The target is single-stranded DNA-binding protein from Acidimicrobiales.

Target sequence: MNVVMLVGEVTDRPFRPGNGARTVVKIKTKGAGGTPDHFEFDAFGQPGEFGARLFVGDVIAITGRLEDRTYTEGGEQVTELRIVAQFIELVTRAGDRAGRHGSQGGGDRTEPVHHDAD

Starting nanobody binder, numbered sequentially along its chain: QVQLQESGGGLVMTGGSLRLSCAVSGRNSGLYAAAWFRQAPGKEREFVSGMFLRRGSPYSADSVKDRFTISRDKTKNTVYLQMNSLKPEDTAVYYCAADGLRLGVNISDPNDYQYWGQGTQVTVSS

Modelled complex:
Amino acid sequence: MNVVMLVGEVTDRPFRPGNGARTVVKIKTKGAGGTPDHFEFDAFGQPGEFGARLFVGDVIAITGRLEDRTYTEGGEQVTELRIVAQFIELVTRAGDRAGRHGSQGGGDRTEPVHHDAD
Amino acid sequence: QVQLQESGGGLVMTGGSLRLSCAVSGRNSGLYAAAWFRQAPGKEREFVSGMFLRRGSPYSADSVKDRFTISRDKTKNTVYLQMNSLKPEDTAVYYCAADGLRLGVNISDPNDYQYWGQGTQVTVSS
């Protein structure tokens, strides 16, 4: 079994390297002794599109897996672990007044709202 | 989150030298590469010089590799660009960029850098 489950707060604006299909999201979680642990994860496809719309301060829950990746950097092979998110859920939007991106809008099943008027 | 601030730009005569500084502040653990890009009016942003921060390996564009040197002061969290033998064609806004990603940085591709400074003007007069 290869499963990673994290709940954390987005710390940096989501990023798409090379304008490609990979969305990179960075989060902080509560660590032992109260010091935050910091993680980054990759997302592709629908999770990638959702991840790209997250804001700094959003609290999210992810389910994914670990992969090892080997690549060349400066003429040397480097092997690192990555987290690949298979499912991302928004738990809490950054601030209930976090501008147009987090204001009254679409998405909530309890009311028909949009972030901006059409 | 990481913040970058360039300094050291200005007016210099042809053949002169300048040293640009890029101060890195905020949470900077996990930065894997830093680079300088430049953009002249009416031109595309181009790679100047960069380095992978783990090994300190520098890379420079062919047009500047004999004149410009990238370096880092680990204790001050500062990246430098030493520019020697300046020419009028070096006139541009110079940007510092840094990558906070673990995987897949193409040192010369501006789209692989997550963090950017505001830029500092370098003008080389005849």

All structures here, and all verdicts on whether an edit strengthens, weakens or preserves binding, are computed rather than measured.

## Step 1: Positions 111 and 112

Binder Asn111 and Asp112 both hydrogen-bond to the backbone of target Gly18. What do Asn111Ser and Asp112Tyr do?

Prediction: The design ranks higher than the start and becomes the running best. Ser111 keeps the backbone-to-backbone bond, while Tyr112 trades its predecessor's bond for packing against target Pro17 and Gly18. A flat ring probably suits this proline-glycine surface, though neither edit is tested alone.

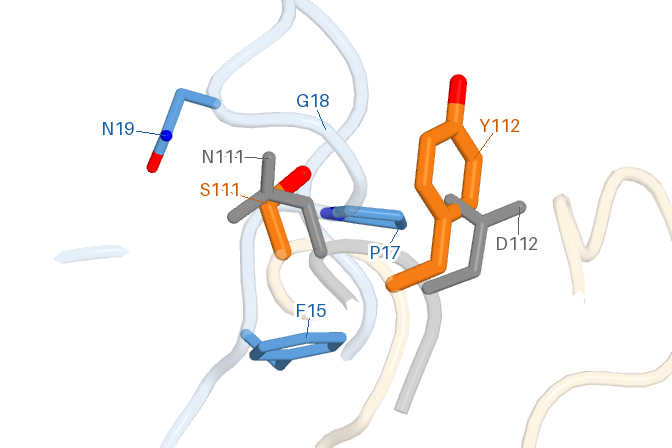
Asn111Ser and Asp112Tyr near target Pro17 and Gly18, with old side chains gray, new ones orange and target residues blue. In every panel, a dashed line is a polar contact in that particular model; the discussion ignores those that don't recur across predictions.

## Step 2: Positions 55, 113 and 114

Binder Arg55 forms salt bridges with target Glu73 and Glu76. Binder Tyr113 grazes target Phe15, while binder Gln114 rests against it and hydrogen-bonds to target Arg13's backbone. How do Arg55Asn, Tyr113Phe and Gln114Val fare?

Prediction: They rank far lower, with no reliable placement on the target. Removing both the positive charge and the glutamine amide may explain it.

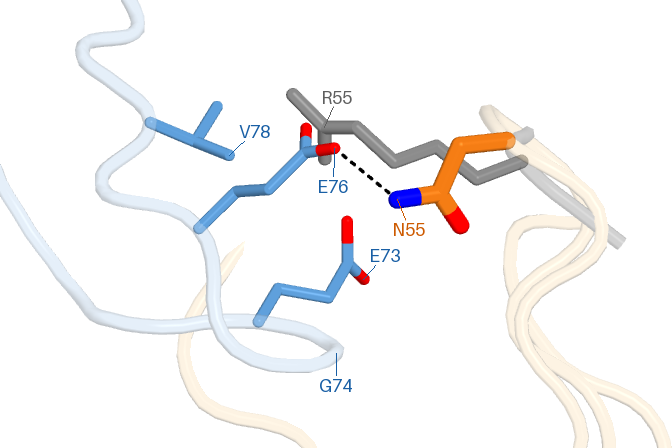
Arg55Asn near target Glu73 and Glu76.

## Step 3: Positions 27 and 112

Binder Arg27 lies against target His38, and binder Tyr112 against target Pro17 and Gly18. What follows from Arg27Lys and Tyr112Ser?

Prediction: The pair ranks far lower, and its pose is uncertain. Serine probably cannot replace the ring's packing, though lysine may also contribute.

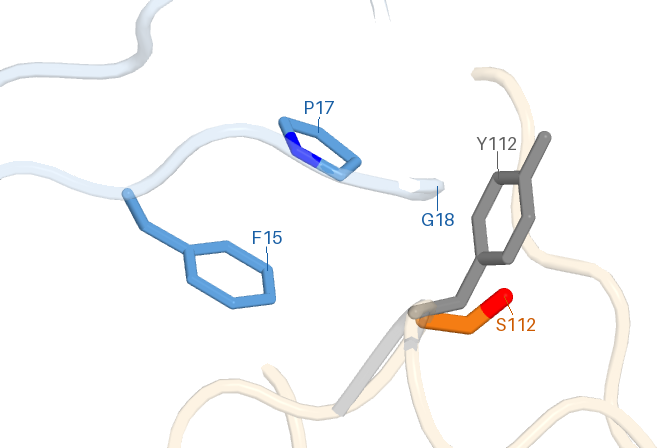
Tyr112Ser, overlaid on the earlier pose, near target Pro17 and Gly18.

## Step 4: Positions 27, 100 and 102

Binder Arg27 contacts target His38. Binder Gly100 skims target Lys26 and Glu40, and binder Arg102 skims target Glu40, Tyr71 and Glu80. Where do Arg27Leu, Gly100Glu and Arg102Phe rank?

Prediction: Far lower, without a dependable pose. Removing positive charges and adding a negative one plausibly clashes with the nearby target glutamates.

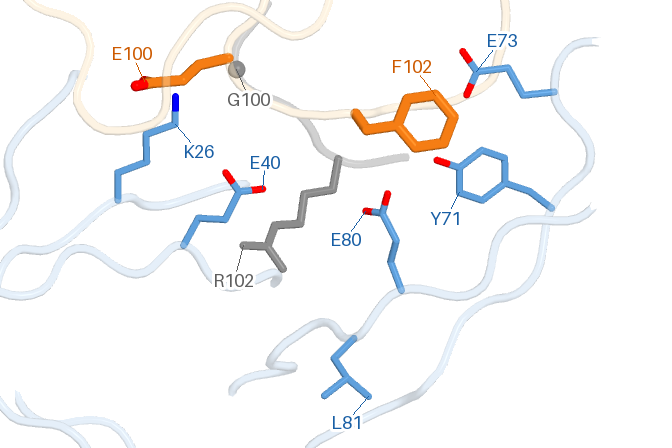
Arg102Phe and Gly100Glu, overlaid on the earlier pose, near target Glu40, Tyr71 and Glu80.

## Step 5: Positions 102 and 114

Binder Arg102 brushes target Glu40, Tyr71 and Glu80, while binder Gln114 engages target Arg13 and Phe15. What happens with Arg102Lys and Gln114Ile?

Prediction: The variant ranks far lower and cannot be placed reliably. Since lysine preserves the charge, suspicion falls on losing glutamine's hydrogen bond.

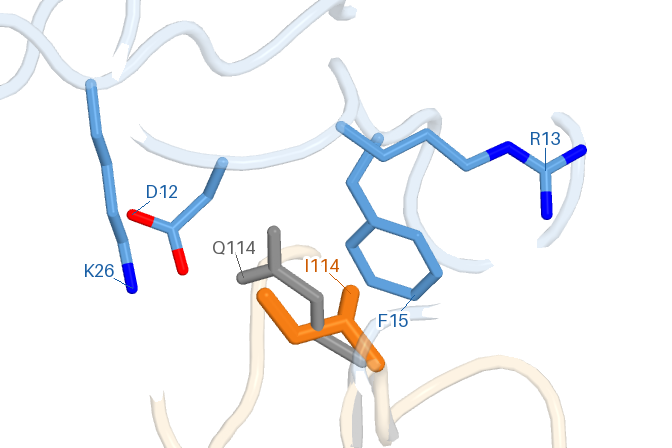
Gln114Ile, overlaid on the earlier pose, near target Arg13 and Phe15.

## Step 6: Positions 32, 52 and 102

Binder Tyr32 and Arg102 graze target Glu80, the arginine also brushing target Glu40 and Tyr71. Binder Phe52 leans on target Glu73. How do Tyr32Lys, Phe52Tyr and Arg102Pro compare?

Prediction: This design ranks higher, and all three edits enter the running best. Lys32 forms a salt bridge with target Glu80, despite target Arg82 nearby, and Tyr52 keeps the existing contact. Pro102 settles against target Tyr71 and Glu80, while binder Leu103 leaves that tyrosine. Charge pairing and a stiffer loop may both help.

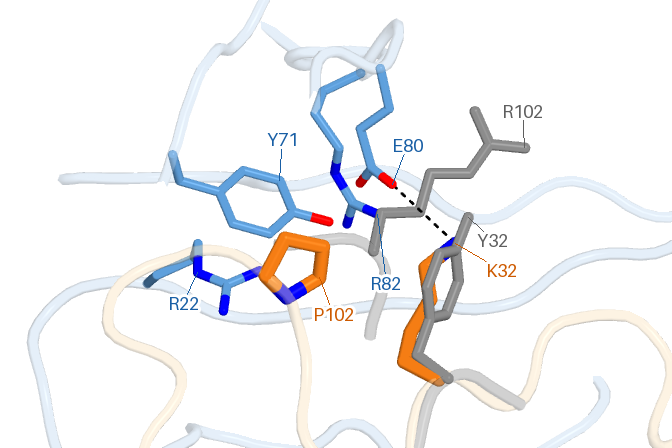
Arg102Pro and Tyr32Lys near target Tyr71, Glu80 and Arg82, with the old binder overlaid on the new pose.

## Step 7: Positions 52, 99 and 114

Binder Tyr52 touches target Glu73, and binder Asp99 has no steady partner. Binder Gln114 contacts target Arg13, Phe15 and Lys26. What comes of Tyr52Phe, Asp99Arg and Gln114Trp?

Prediction: The result ranks far lower, its pose unresolved. Phe52 was tolerated earlier, so the charge reversal or the bulky tryptophan seems the likelier cause.

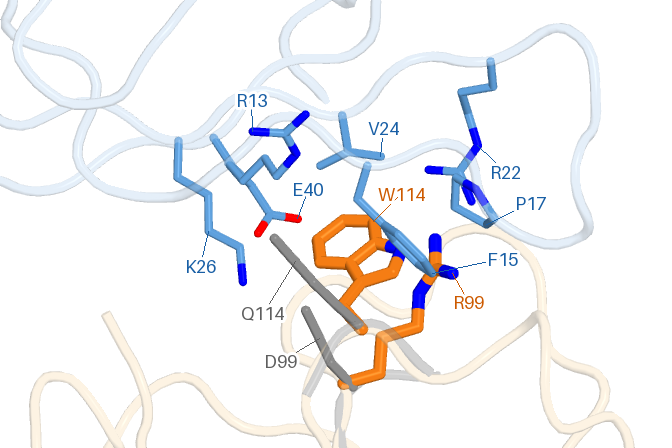
Gln114Trp and Asp99Arg, overlaid on the earlier pose, near target Arg13, Phe15 and Lys26.

## Step 8: Positions 101 and 102

Binder Leu101 rests on target Pro17 and Val24, and binder Pro102 on target Tyr71 and Glu80. What do Leu101Trp and Pro102Trp do?

Prediction: The ranking is about the same, so the running best stays. Trp101 additionally reaches target Phe15, Lys26 and Glu40, but Trp102 retains only target Tyr71, and binder Arg54 leaves target Val78. Gains and losses may cancel.

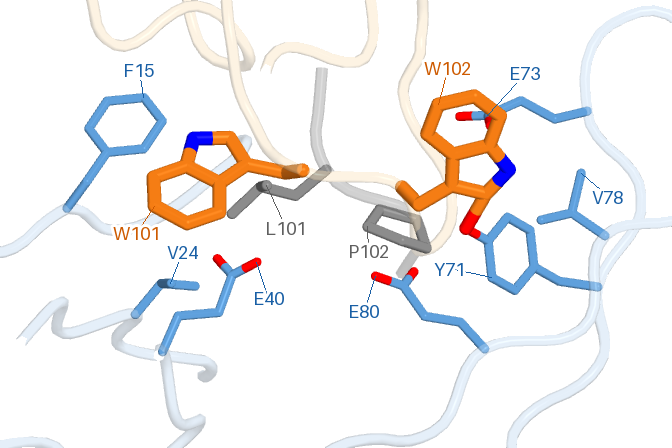
Leu101Trp and Pro102Trp near target Phe15, Val24 and Tyr71.

## Step 9: Positions 101 and 114

Binder Leu101 covers target Pro17 and Val24, while binder Gln114 hydrogen-bonds to target Arg13 and Lys26. How do Leu101Val and Gln114Glu fare?

Prediction: They rank lower. Val101 only grazes target Pro17 and Arg22. Glu114 pairs with target Lys26 but sits near negatively charged target Asp12. Lost packing and repulsion may outweigh the salt bridge.

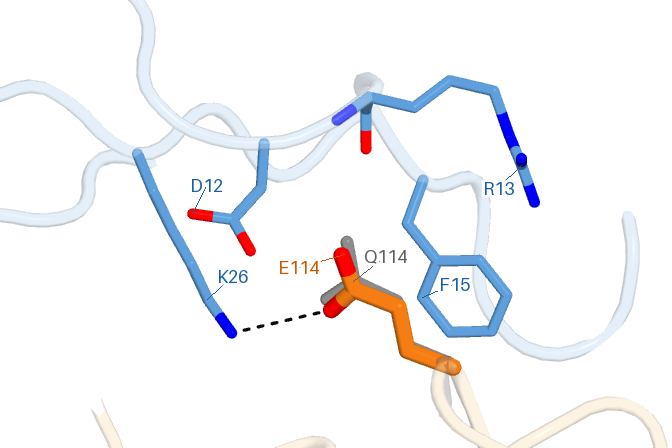
Gln114Glu near target Asp12 and Lys26.

## Step 10: Positions 32 and 111

Binder Lys32 pairs with target Glu80, and binder Ser111 bonds to target Gly18. Where do Lys32Tyr and Ser111Phe leave the design?

Prediction: It ranks far lower. Phe111 keeps the backbone bond, while Tyr32 hydrogen-bonds to target Glu40. Binder Arg54 and Arg55 lose packing against target Val78 and Glu76, respectively. The missing lysine salt bridge is a plausible contributor.

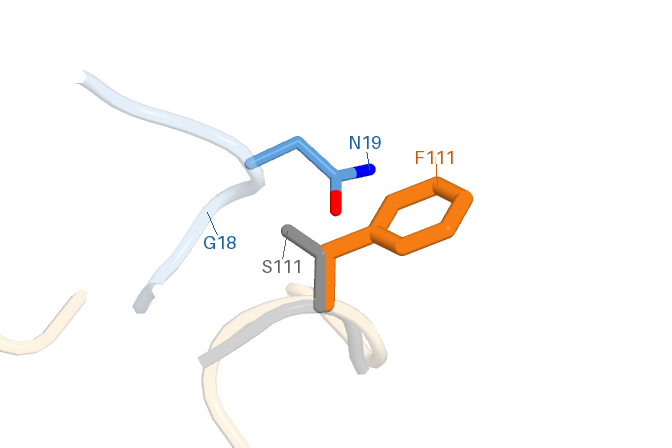
Ser111Phe near target Gly18 and Asn19.

## Step 11: Positions 27, 52 and 99

Binder Arg27 hydrogen-bonds to target His38, binder Tyr52 touches target Glu73, and binder Asp99 lacks steady contact. What follows from Arg27Val, Tyr52Ala and Asp99Tyr?

Prediction: Together they rank lower. Val27 loses contact and Ala52 scarcely reaches target Glu73. Tyr99 meets target Phe15, apparently without compensating.

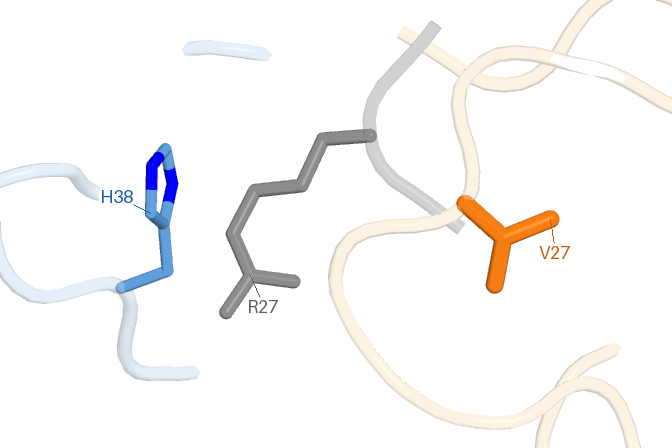
Arg27Val near target His38.

## Step 12: Positions 59 and 111

Binder Tyr59 brushes target Gly74, and binder Ser111 bonds to target Gly18. What is the effect of Tyr59Gln and Ser111Val?

Prediction: The variant ranks lower. Gln59 has no steady partner, Val111 preserves the backbone bond, and binder Pro102 slips off target Tyr71. An indirect loop shift may be responsible.

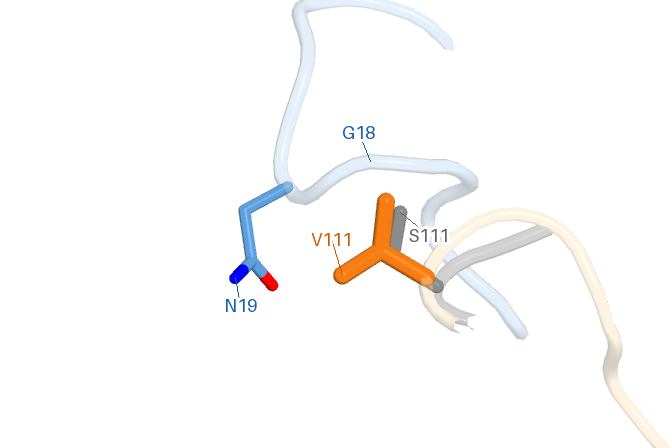
Ser111Val near target Gly18 and Asn19.

## Step 13: Positions 52, 54 and 115

Binder Tyr52 and Arg54 lie against target Glu73 and Val78, respectively, and binder Tyr115 hydrogen-bonds to target Asp12 and Lys26. How do Tyr52Leu, Arg54Tyr and Tyr115Val compare?

Prediction: They rank far lower, and no trustworthy pose emerges. Losing the hydroxyl at 115 and a positive charge near target glutamates could both matter.

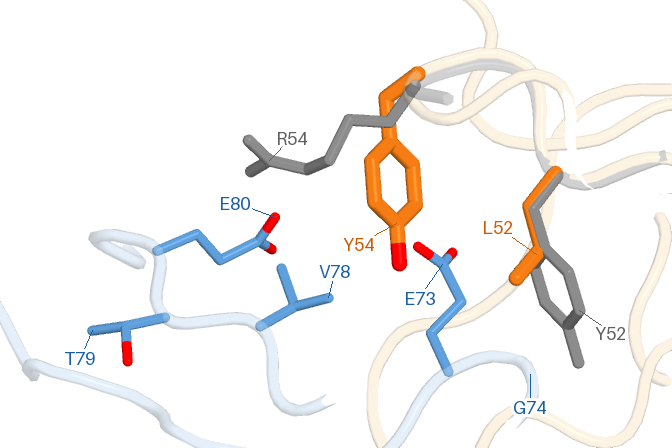
Arg54Tyr and Tyr52Leu, overlaid on the earlier pose, near target Glu73 and Val78.

## Step 14: Positions 27 and 99

Binder Arg27 rests on and hydrogen-bonds to target His38, while binder Asp99 has no steady contact. What happens with Arg27His and Asp99Trp?

Prediction: The design ranks lower. His27 keeps the packing without the bond, and Trp99 finds no steady partner. Histidine may be too short to replace arginine here.

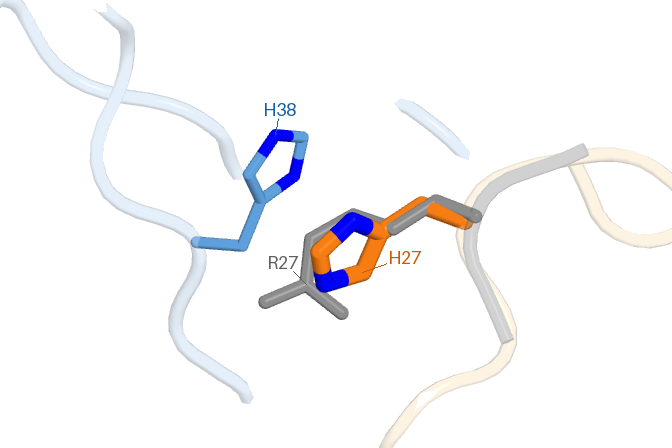
Arg27His near target His38.

## Step 15: Positions 99 and 113

Binder Asp99 makes no lasting contact, and binder Tyr113 skims target Phe15. Where do Asp99Trp and Tyr113Leu rank?

Prediction: Lower than the running best. Leu113 keeps the light contact. Trp99 now covers target Phe15, Pro17 and Val24, while binder Leu101 loses that proline, suggesting competition for one surface.

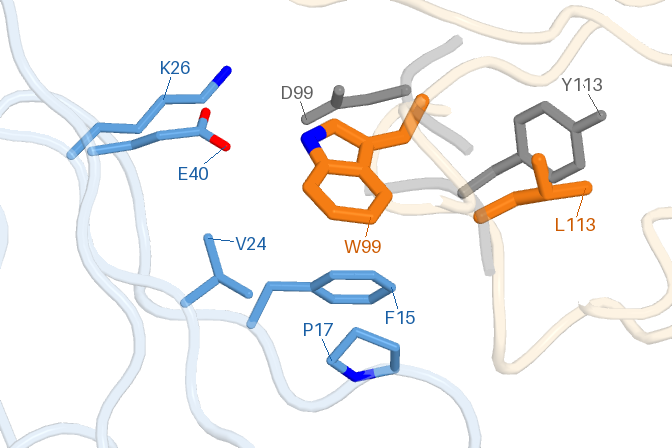
Asp99Trp and Tyr113Leu near target Phe15, Pro17 and Val24.

## Step 16: Positions 99 and 100

Neither binder Asp99 nor Gly100 steadily touches the target. What do Asp99Ser and Gly100Ser do?

Prediction: The pair ranks higher and joins the running best. Ser100 hydrogen-bonds to target Glu40, while Ser99 has no steady partner. Binder Arg54 gains a salt bridge with target Glu76, and binder Gln114 loses its bond to target Arg13. The new bonds and reduced negative charge may each contribute.

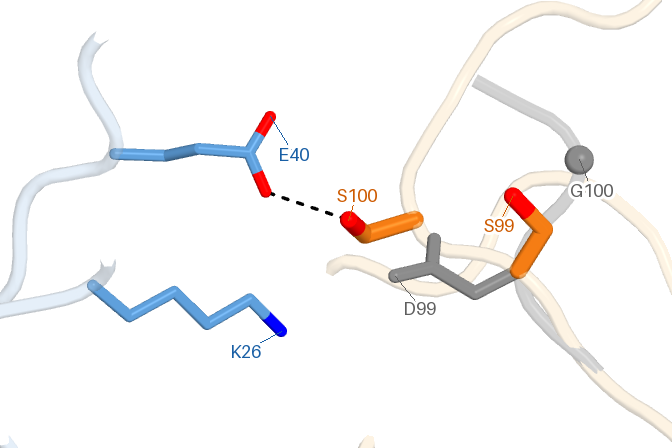
Gly100Ser and Asp99Ser near target Lys26 and Glu40, with the old binder overlaid on the new pose.

## What the predictions favor

The overall best carries Tyr32Lys, Phe52Tyr, Asp99Ser, Gly100Ser, Arg102Pro, Asn111Ser and Asp112Tyr. It ranks far higher than the start, with a confidently predicted interface.

Final sequence: QVQLQESGGGLVMTGGSLRLSCAVSGRNSGLKAAAWFRQAPGKEREFVSGMYLRRGSPYSADSVKDRFTISRDKTKNTVYLQMNSLKPEDTAVYYCAASSLPLGVNISDPSYYQYWGQGTQVTVSS

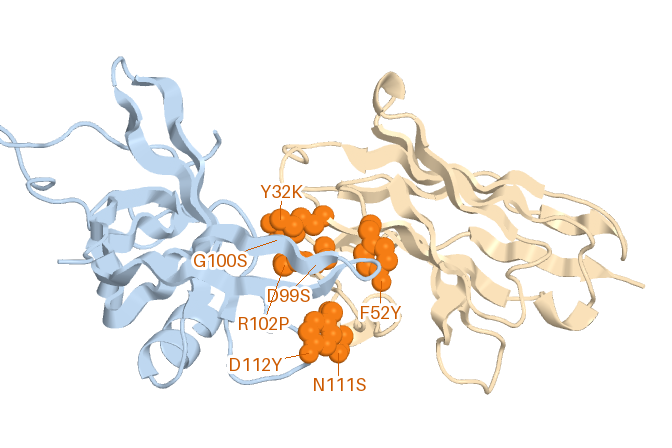
The final complex, with the target pale blue, the binder pale orange and side chains that differ from the start as orange spheres.

Because edits always come in groups, individual preferences remain inferences. The predictions favor positive side chains facing the target's acidic strands: binder Lys32 at target Glu80, and binder Arg54 and Arg55 around target Glu73 and Glu76. They favor packing from binder Leu101 and Tyr112 around target Pro17, binder Pro102 at target Tyr71, and an aromatic ring at binder position 52. Hydrogen bonds link binder Arg27 to target His38, binder Ser100 to target Glu40, binder Ser111's backbone to target Gly18, and binder Tyr115 to target Asp12 and Lys26.

The predictions disfavor removing those positive charges, shrinking binder residues 101, 112 or 115, replacing binder Gln114 with hydrophobic or acidic residues, and putting bulky or hydrophobic side chains at binder positions 99 and 111.